Designing an antibody against a Curtobacterium RraB domain protein

How can one antibody grip a surface that mixes charged side chains, aromatic rings and exposed backbone? That is the problem posed by this site on the regulator of ribonuclease activity B domain-containing protein from Curtobacterium, which spans a helix, a loop and several strands. The structures and effects on binding described here are computed, so they are plausible estimates rather than measurements.

Target: MWPFRKRPETVPSLPTNPVLQQIVQRGGDLSQPRDWVHFVYFPDGGSARAASARIAAAGWNVAVKPSGVEWYVAADQQNVLVDDARLGEAVRFFEGITAETSGAQWDGYEASI

Starting antibody Fv: VH: QVQLQESGPGLVKPSETLSLTCTVSGFPFRRFAWHWVRQAPGKGLEWLGVIYYNEKTKYNTPFTSRLTISVDTSKNQFSLKLSSVTAADTAVYYCARLPLFDGDHWGQGTLVTVSS VL: EIVLTQSPDFQSVTPKEKVTITCRASQSIRTALHWYQQKPDQSPKLLIKHASELQSGIPSRFSGSGSGTDFTLTINSLEAEDAATYYCQQDFKGRYTFGQGTKLEIK

Structure prediction before any mutation:
């Protein structure tokens, strides 16, 4: 049995997600870890804080902040590999958050280059 | 529709601090990577710096000792302070969202004149 | 520091002609090159992103091409309203610079 050690030297085939493709276009290396963040907006601080607890329990660093008359949660992970699979898992998770919380809106994500 | 508007004094004395605020309005608001760009009269565009959602900043190298960009998310505002100004800092100052994954948005620009 | 050099600095052109503006980067920036139009007393406006992707709402007479160090903005069949200054801008690896600009006038 070969040792179970990650080898970051391979560059996989072009990712299918347009955001990951744009990272590569700007000189990013998807085989290297990066930071990324998702934004979810809420109509009030109570709903934002309740959702933030669930998001933190799922392994995200969270910040809850007011934004005008709304509130948002910035959920980030630092120094992680972000590929199509991890992105798909995160998208499904945040879609679940917004589906369960009236008035919540997932405003997308971004990643470091 | 996202809109950006610069505000602040149009006249600043040499050696003082230039201070501007950009107010962001409109929905949805996707990111907090916000830029300042300036344009001296009759000259080209010059990138000054960026502030990210986590309040980390990057500044254009000539400005690293004089420039501070900050954000107040409760007001949907971000700000520029440029210390120790000279006549060379006379310019139209733009706040902007530059394209990373979506299109651009620019303020109207505000002229700041550095003069005694 | 990545320097963008545009050519020409200035061009006087006749309507309906094809216009080509170039931008050369001091090192490879892959396709991290964007084109802007600025009319007098107006804010810049994005035309082309990622070297060749036409921004929504921009007329199809504008196109972009190139990768690496050499990039081109093309205006097919110039319109009078295209009189403006054009800038290239790069954001390779999170560093930002603009080219010096190309002023386009209509004869």
């Amino acid at each position: 049995m070969w040792p179970f050690r990650k080898r970051p030297e391979t560059v996989p085939s072009l990712p299918t997600n347009p955001v990951l493709q744009q990272i590569v276009q700007r000189g990013g290396d998807l085989s290297q870890p990066r930071d990324w963040v998702h934004f979810v907006y809420f109509p009030d601080g109570g709903s934002a804080r309740a959702a933030s607890a669930r998001i933190a329990a799922a392994g995200w660093n969270v910040a809850v902040k007011p934004s005008g008359v709304e509130w948002y949660v910035a959920a980030d992970q630092q120094n992680v590999l972000v590929d199509d699979a991890r992105l798909g898992e995160a998208v499904r998770f945040f879609e679940g958050i917004t589906a369960e919380t009236s008035g919540a809106q997932w405003d997308g994500y971004e990643a470091s280059i | 529709q996202v809109q950006l508007q610069e505000s602040g004094p149009g006249l600043v004395k040499p050696s003082e601090t230039l201070s501007l605020t950009c107010t962001v309005s409109g929905f949805p608001f996707r990111r907090f990577a916000w830029h300042w760009v300036r344009q001296a009269p009759g000259k080209g565009l010059e990138w000054l710096g960026v502030i990210y959602y986590n309040e980390k900043t990057k500044y254009n190298t000539p400005f690293t000792s004089r420039l501070t960009i900050s954000v107040d998310t409760s007001k949907n505002q971000f700000s520029l302070k440029l210390s120790s100004v000279t006549a060379a800092d006379t310019a139209v100052y733009y706040c902007a969202r530059l394209p990373l994954f979506d299109g651009d948005h620019w303020g109207q620009g505000t002229l700041v004149t550095v003069s005694s | 520091e990545i320097v963008l050099t545009q050519s020409p600095d200035f061009q006087s052109v006749t309507p309906k002609e094809k216009v080509t503006i170039t931008c050369r980067a001091s090192q490879s920036i892959r396709t991290a090159l964007h084109w802007y139009q600025q009319k007098p007393d107006q804010s810049p406006k994005l035309l082309i992103k990622h070297a060749s992707e036409l921004q929504s709402g921009i007329p199809s007479r504008f196109s972009g091409s190139g990768s690496g160090t050499d990039f081109t903005l093309t205006i097919n069949s110039l319109e009078a309203e295209d009189a403006a200054t054009y800038y290239c801008q790069q954001d390779f690896k999170g560093r930002y610079t603009f080219g010096q600009g190309t002023k386009l006038e209509i004869k």

The prefixes H: and L: mark the binder's heavy and light chains, and residues without a prefix belong to the target. Numbering is sequential along each chain.

Candidate 1. Problem: L:Asp91 lies against Arg26 and forms a salt bridge with it. How does the L:Asp91→Glu variant bind compared with the starting design? Solution: It is predicted to bind about as well, and the starting design stays. Glutamate keeps both contacts, suggesting there is room for a longer acid.

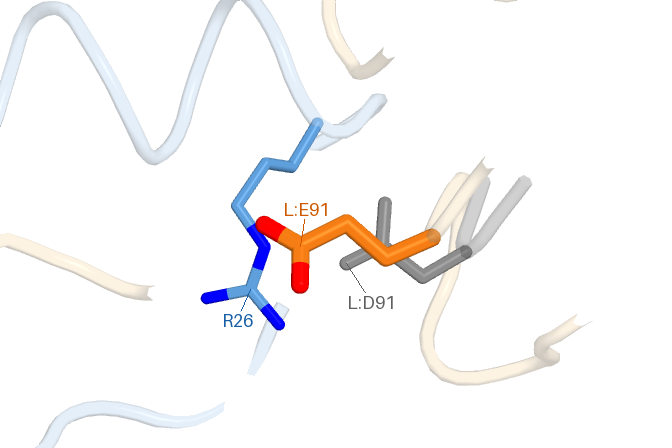
L:Asp91→Glu beside Arg26, with the old side chain gray, the new one orange and the target blue. Only one of the repeated predictions is pictured each time, with dashes for its possible hydrogen bonds; the text goes by what most predictions agree on, which may be fewer bonds.

Candidate 2. Problem: H:Arg30 grazes Phe39 and Asp107, while H:Phe101 rests on Val19, Gln22, Ile23 and Glu110. What is the effect of H:Arg30→Lys with H:Phe101→Pro? Solution: Strongly unfavourable: predicted binding suffers. No reliable pose emerges. Proline may cover the helix poorly or distort its own loop, though neither change is tested alone.

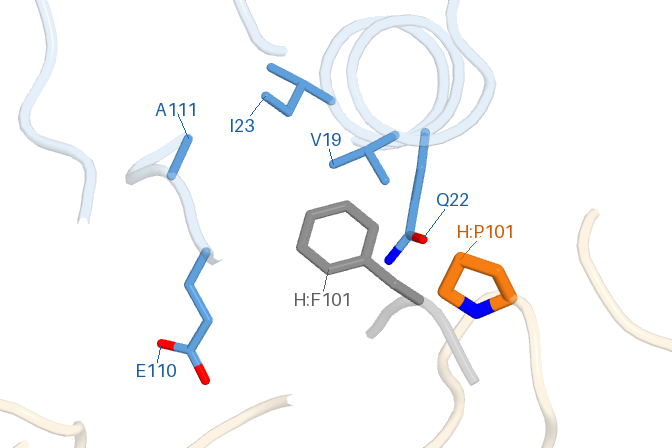
H:Phe101→Pro with Val19, Gln22, Ile23 and Glu110.

Candidate 3. Problem: H:Arg30 and H:Arg31 skim the strands around Phe39, L:Thr31 brushes Gln25, and H:Trp34 has no stable contact. Is binding enhanced by H:Arg30→Asn, H:Arg31→Lys, H:Trp34→Ile and L:Thr31→Asp? Solution: No, it is predicted to be greatly diminished. The binder cannot be placed confidently, which such faint original contacts do not explain.

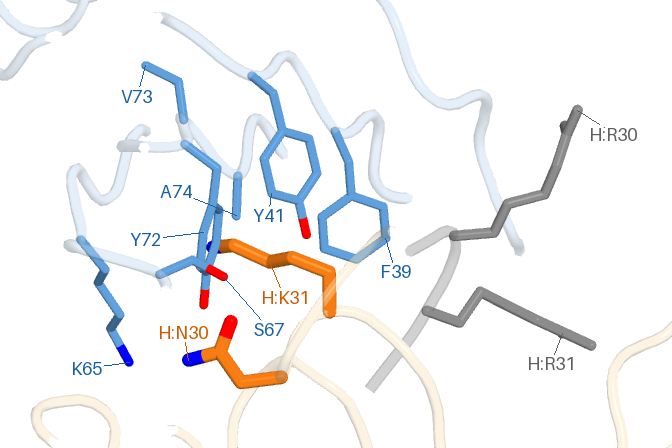
H:Arg31→Lys and H:Arg30→Asn, overlaid on the earlier pose, near Phe39, Tyr41 and Tyr72.

Candidate 4. Problem: H:Pro28 grazes Asp107, H:Glu55 pairs with Lys65, and H:Leu100 and L:Phe92 press against Arg26. Should we expect improvement from H:Pro28→His, H:Glu55→Gln, H:Leu100→Gln and L:Phe92→Asp? Solution: No, expect a steep decline. The pose becomes uncertain, perhaps because a salt bridge and the nonpolar cover around Arg26 go together.

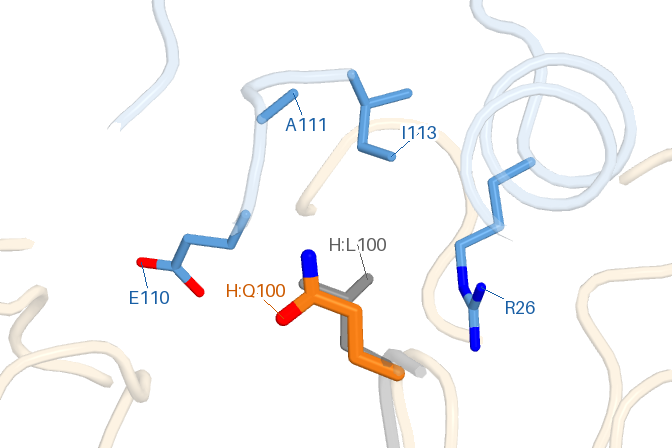
H:Leu100→Gln, overlaid on the earlier pose, near Arg26, Glu110 and Ile113.

Candidate 5. Problem: L:Asp91 pairs with Arg26. How does the L:Asp91→Ser variant bind compared with the best design so far? Solution: It is predicted to bind far more weakly. No dependable pose is found, probably because neutral serine cannot balance the arginine's charge.

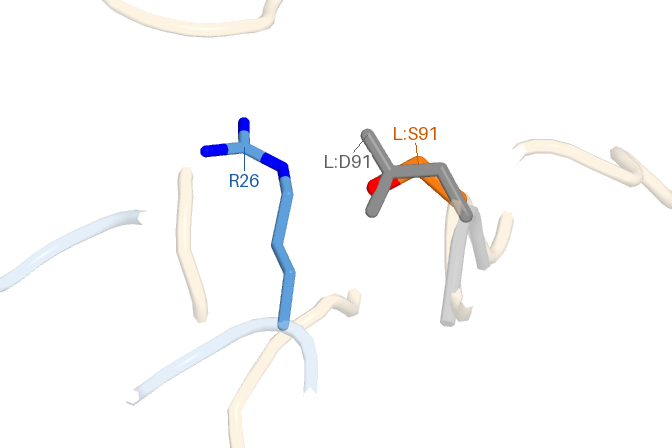
L:Asp91→Ser, overlaid on the earlier pose, beside Arg26.

Candidate 6. Problem: What is the effect of L:Asp91→Thr, at the same salt bridge to Arg26? Solution: Very unfavourable: modelled binding suffers. The placement is again unreliable. With glutamate tolerated and both hydroxyl side chains failing, negative charge appears to be what matters.

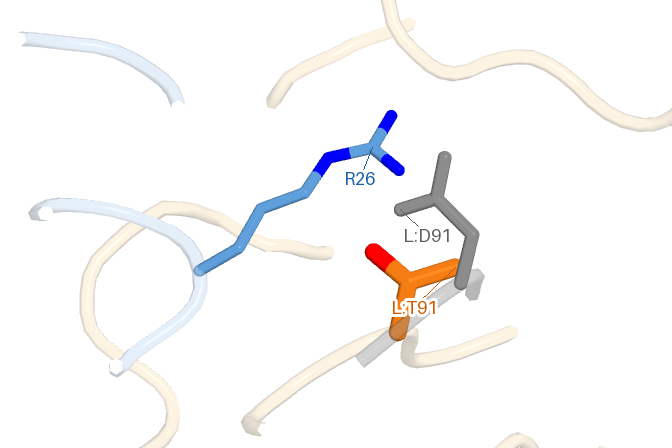
L:Asp91→Thr beside Arg26.

Candidate 7. Problem: H:Tyr53 lies across Val37, Phe39 and Asp76, and H:Glu55 pairs with Lys65. H:Phe32 brushes Phe39, as L:Thr31 does Gln25. Is binding enhanced by H:Phe32→Glu, H:Tyr53→Asn, H:Glu55→Asp and L:Thr31→Leu? Solution: No, predicted binding is sharply diminished. No convincing complex forms. Losing aromatic cover over the strands is one possible cause.

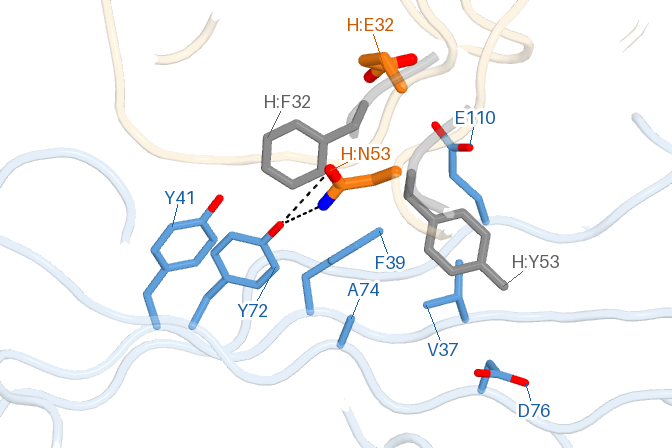
H:Tyr53→Asn and H:Phe32→Glu with Val37, Phe39 and Asp76.

Candidate 8. Problem: H:Pro28 grazes Asp107, and H:Arg31 skims Phe39 and Glu110. H:Leu100 holds Arg26 through packing and a backbone hydrogen bond, while H:Phe101 covers the helix and Glu110. Should we expect improvement from H:Pro28→Arg, H:Arg31→Asn, H:Leu100→Ile and H:Phe101→Leu? Solution: Yes, improvement is expected, and all four are carried forward. H:Arg28 forms salt bridges with Glu70 and Asp107, lies against Tyr41 and hydrogen-bonds to Gln105. H:Leu101 covers Pro18, Val19 and Gln22, while H:Asn31 and H:Ile100 make little or no contact. Both H:Arg30 and L:Arg30 gain bonds to the target backbone. Placing a positive charge between two acids plausibly helps, but that change is not isolated.

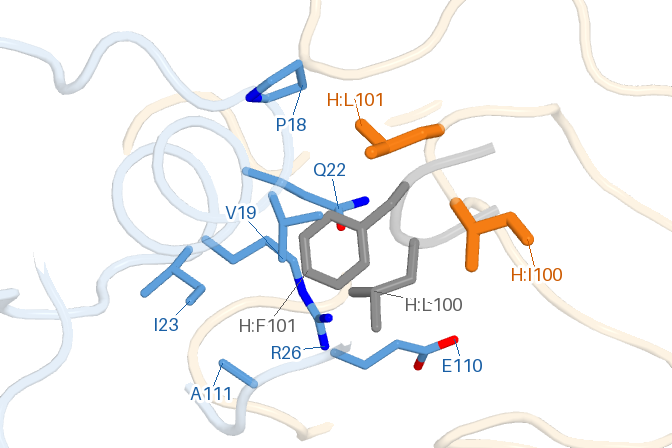
H:Phe101→Leu and H:Leu100→Ile with Pro18, Val19, Gln22 and Arg26.

Candidate 9. Problem: H:Arg28 bridges Glu70 and Asp107, and L:Ala32 sits against Arg26. How does the variant with H:Arg28→Phe and L:Ala32→Ser bind? Solution: It is predicted to bind more weakly than the best design so far. Phenylalanine still meets Tyr41 and Gln105 but forms no salt bridges, and serine hardly reaches Arg26. Either loss could be responsible.

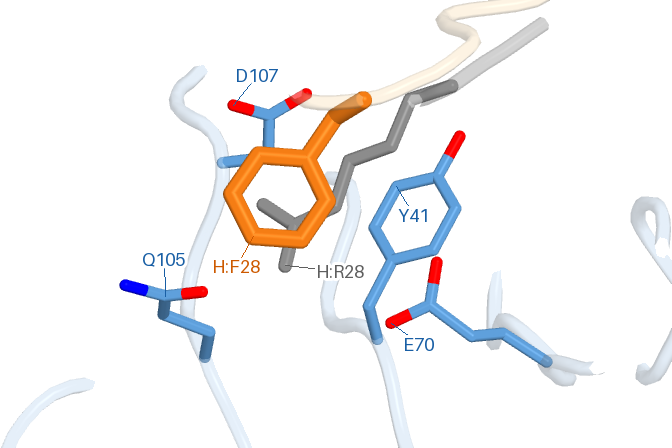
H:Arg28→Phe among Tyr41, Glu70, Gln105 and Asp107.

Candidate 10. Problem: H:Phe32 rests on Glu110 and L:Tyr96 hydrogen-bonds to Arg26, while H:Phe27 and H:Asn31 have no lasting contacts. What is the effect of H:Phe27→Leu, H:Asn31→Asp, H:Phe32→Arg and L:Tyr96→Arg? Solution: Unfavourable: computed binding suffers. H:Arg32 gains a salt bridge to Glu110, but L:Arg96 puts a positive charge beside Arg26, and the repulsion may outweigh the gain.

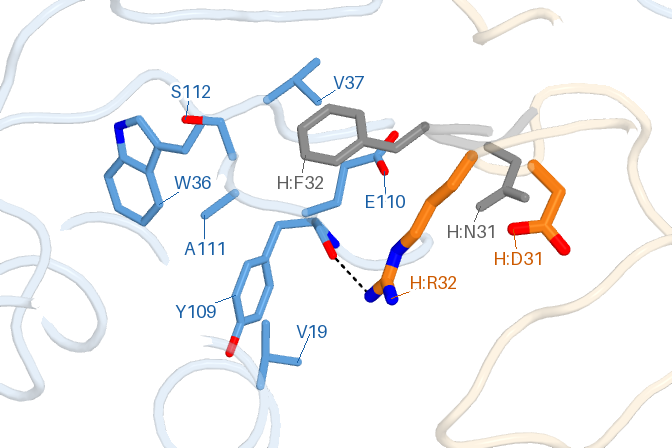
H:Phe32→Arg and H:Asn31→Asp near Val37, Tyr109 and Glu110.

Candidate 11. Problem: H:Phe29 lightly touches Tyr41, Ser67 and Tyr72. Is binding enhanced by H:Phe29→Leu? Solution: No, it is predicted to be diminished. Leucine brushes only Tyr41, H:Arg30 loses its packing there, and H:Asn76 loses its hydrogen bond to Ser67. The ring may therefore help position nearby binder residues.

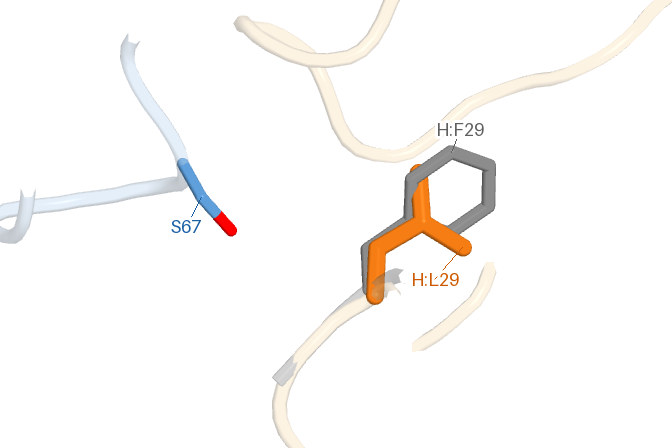
H:Phe29→Leu near Ser67.

Candidate 12. Problem: H:Arg28 pairs with Glu70 and Asp107, and L:Asp91 with Arg26. L:Gly94 grazes Arg26 and Ile113, and H:Asn31 has no regular partner. Should we expect improvement from H:Arg28→Pro, H:Asn31→Arg, L:Asp91→Glu and L:Gly94→Asp? Solution: No, expect a large decline. The binder adopts a different pose, with H:Pro28 off the target, L:Glu91 away from Arg26 and L:Asp94 paired with Lys65. Rearranging several charges may undermine the original orientation.

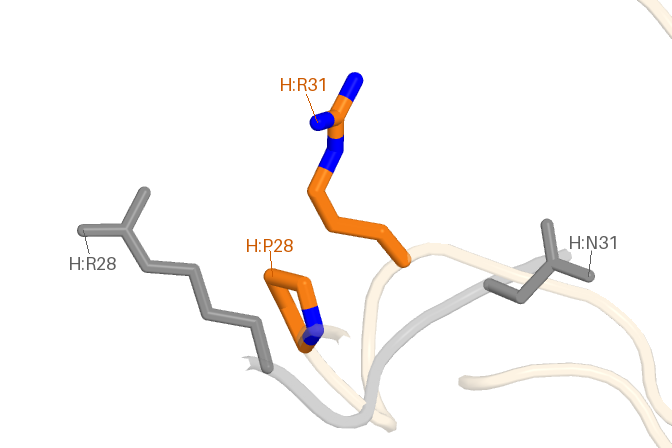
H:Arg28→Pro and H:Asn31→Arg, with the old binder laid onto the new pose and no target residue close enough to draw.

Candidate 13. Problem: H:Trp34 makes no consistent contact with the target. How does the H:Trp34→Pro variant bind? Solution: It is predicted to bind more tightly than the best design so far, and the change is kept. Proline has no stable contact either, but H:Tyr53 gains a hydrogen bond to Asp76, and the backbones of H:Ser74 and Gly68 form another. The benefit is presumably indirect, perhaps through loop shape.

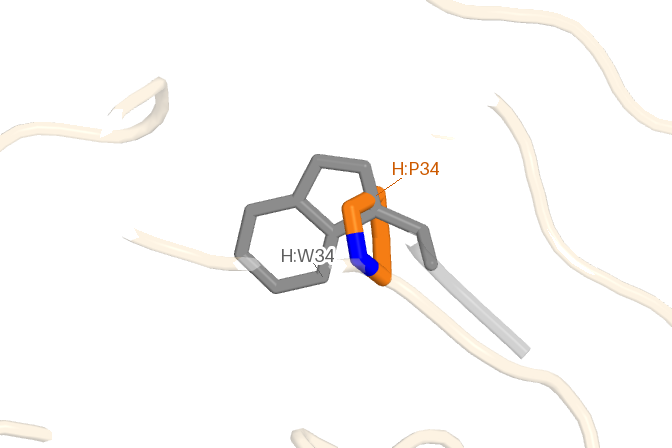
H:Trp34→Pro, with no target residue close enough to draw.

Candidate 14. Problem: H:Leu101 covers Pro18 and Gln22, L:Arg30 bonds to the backbone of Val24 and Gly28, L:His50 engages Gln22 and Gln25, and L:Asp91 pairs with Arg26. What is the effect of H:Leu101→Ser, L:Arg30→His, L:His50→Gln and L:Asp91→Gln? Solution: Unfavourable: predicted binding suffers. Packing against Gln22, Gln25 and Arg26 survives, but the salt bridge, several hydrogen bonds and the Pro18 contact disappear, and these losses probably add up.

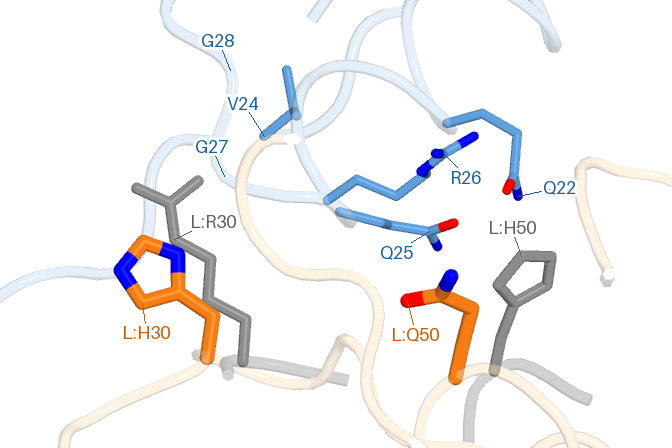
L:Arg30→His and L:His50→Gln with Gln22, Val24, Gln25 and Gly28.

Candidate 15. Problem: H:Tyr53 lies on Val37 and Phe39 and hydrogen-bonds to Asp76, while L:Tyr96 bonds to Arg26. Is binding enhanced by H:Tyr53→Phe with L:Tyr96→Thr? Solution: No, modelled binding is greatly diminished. Phenylalanine keeps the packing without the hydrogen bond, and threonine loses touch with the target. Backbone bonds at H:Ser74 and L:Asp91 also vanish. One or both tyrosines evidently matter, probably through their hydroxyls.

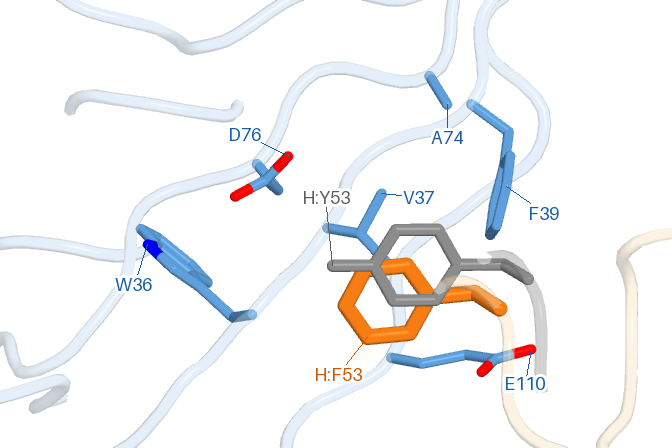
H:Tyr53→Phe with Val37, Phe39 and Asp76.

Candidate 16. Problem: H:Asn31 now hydrogen-bonds to Asp107, H:Tyr53 to Asp76, and L:Arg30 to Val24 and Gly28, while L:Asp91 pairs with Arg26. Should we expect improvement from H:Asn31→Asp, H:Tyr53→Phe, L:Arg30→Glu and L:Asp91→Lys? Solution: No, expect a severe decline. There is no trustworthy pose. Like charges facing Arg26 and Asp107 are plausible causes.

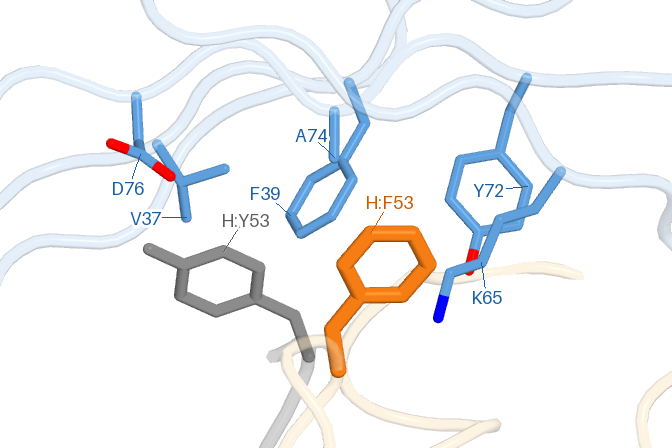
H:Tyr53→Phe, overlaid on the earlier pose, near Val37, Phe39 and Asp76.

Candidate 17. Problem: H:Ile100 meets Gln22 through packing and a backbone hydrogen bond, while L:Lys93 bonds backbone to backbone with Arg26 and rests on Gly27. How does the variant with H:Ile100→Tyr and L:Lys93→Gln bind? Solution: It is predicted to bind more tightly than the best design so far, and both changes are kept. Glutamine adds a hydrogen bond to the Gly27 backbone, tyrosine lies against Gln22, and H:Leu101 regains Val19. This fit may outweigh the backbone bonds lost at H:Tyr100 and L:Asp91, though neither change can be credited alone.

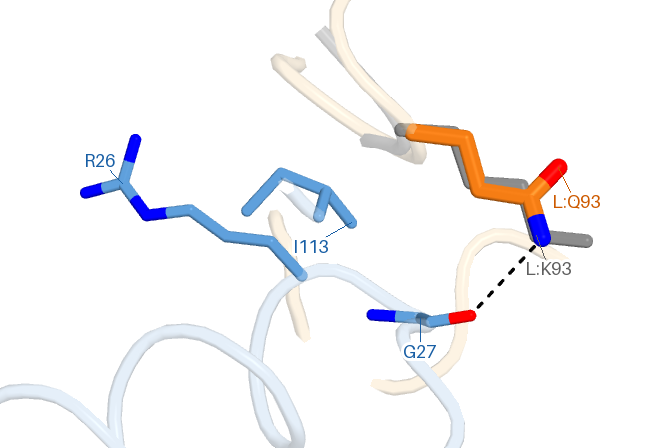
L:Lys93→Gln with Arg26, Gly27 and Ile113.

Candidate 18. Problem: H:Arg28 engages Tyr41, Glu70, Gln105 and Asp107, and the H:Phe29 backbone bonds to Tyr41. What is the effect of H:Arg28→Ser with H:Phe29→Tyr? Solution: Unfavourable: computed binding suffers. Serine only grazes Asp107, H:Tyr29 shifts to Asp107 and Gly108, and H:Arg30 leaves Phe39 and pairs with Glu70. The rearranged loop seems not to make up for the lost contacts.

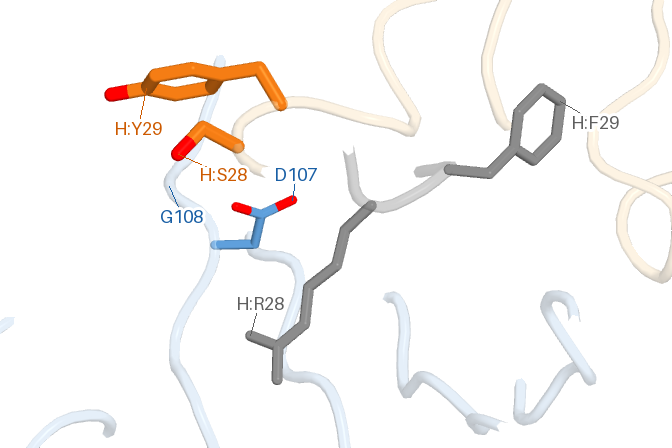
H:Arg28→Ser and H:Phe29→Tyr near Asp107 and Gly108, with the old binder laid onto the new pose.

The best design overall is candidate 17, which has a confidently modelled interface and is predicted to bind far better than the start. It carries H:Pro28→Arg, H:Arg31→Asn, H:Trp34→Pro, H:Leu100→Tyr, H:Phe101→Leu and L:Lys93→Gln.

Final design: VH: QVQLQESGPGLVKPSETLSLTCTVSGFRFRNFAPHWVRQAPGKGLEWLGVIYYNEKTKYNTPFTSRLTISVDTSKNQFSLKLSSVTAADTAVYYCARLPYLDGDHWGQGTLVTVSS VL: EIVLTQSPDFQSVTPKEKVTITCRASQSIRTALHWYQQKPDQSPKLLIKHASELQSGIPSRFSGSGSGTDFTLTINSLEAEDAATYYCQQDFQGRYTFGQGTKLEIK

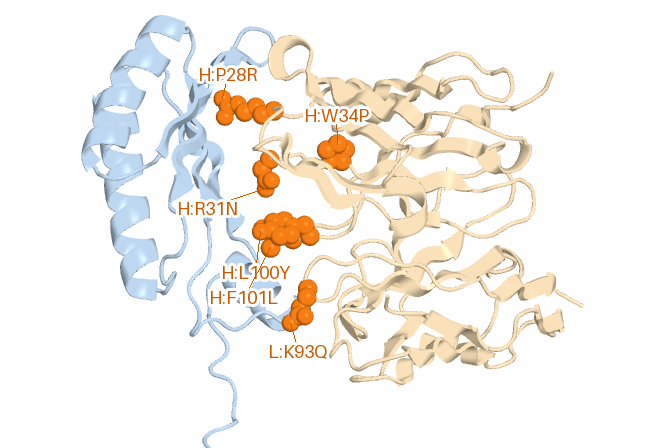
The final complex, with the target pale blue, the binder pale orange and the side chains that differ from the start as orange spheres.

What does this target want from a binder? The predictions most clearly favour an acid facing Arg26, either L:Asp91 or glutamate in its place. Around it, the best design has L:Phe92 covering Arg26 and Gly27, L:Gln93 bonding to their backbone, and H:Tyr100 and H:Leu101 offering aromatic and nonpolar surface to the helix.

On the strands, the predictions favour matched charges, with H:Arg28 between Glu70 and Asp107 and H:Glu55 opposite Lys65. They also favour H:Tyr53, whose ring covers Val37 and Phe39 while it hydrogen-bonds to Asp76. These preferences rest on combined changes and are less certain. Single changes support H:Phe29 and H:Pro34, which probably help by shaping their loop.

The predictions argue against neutralising L:Asp91, placing positive charge beside Arg26, replacing H:Arg28 with an uncharged residue, or giving up H:Tyr53 and L:Tyr96 together.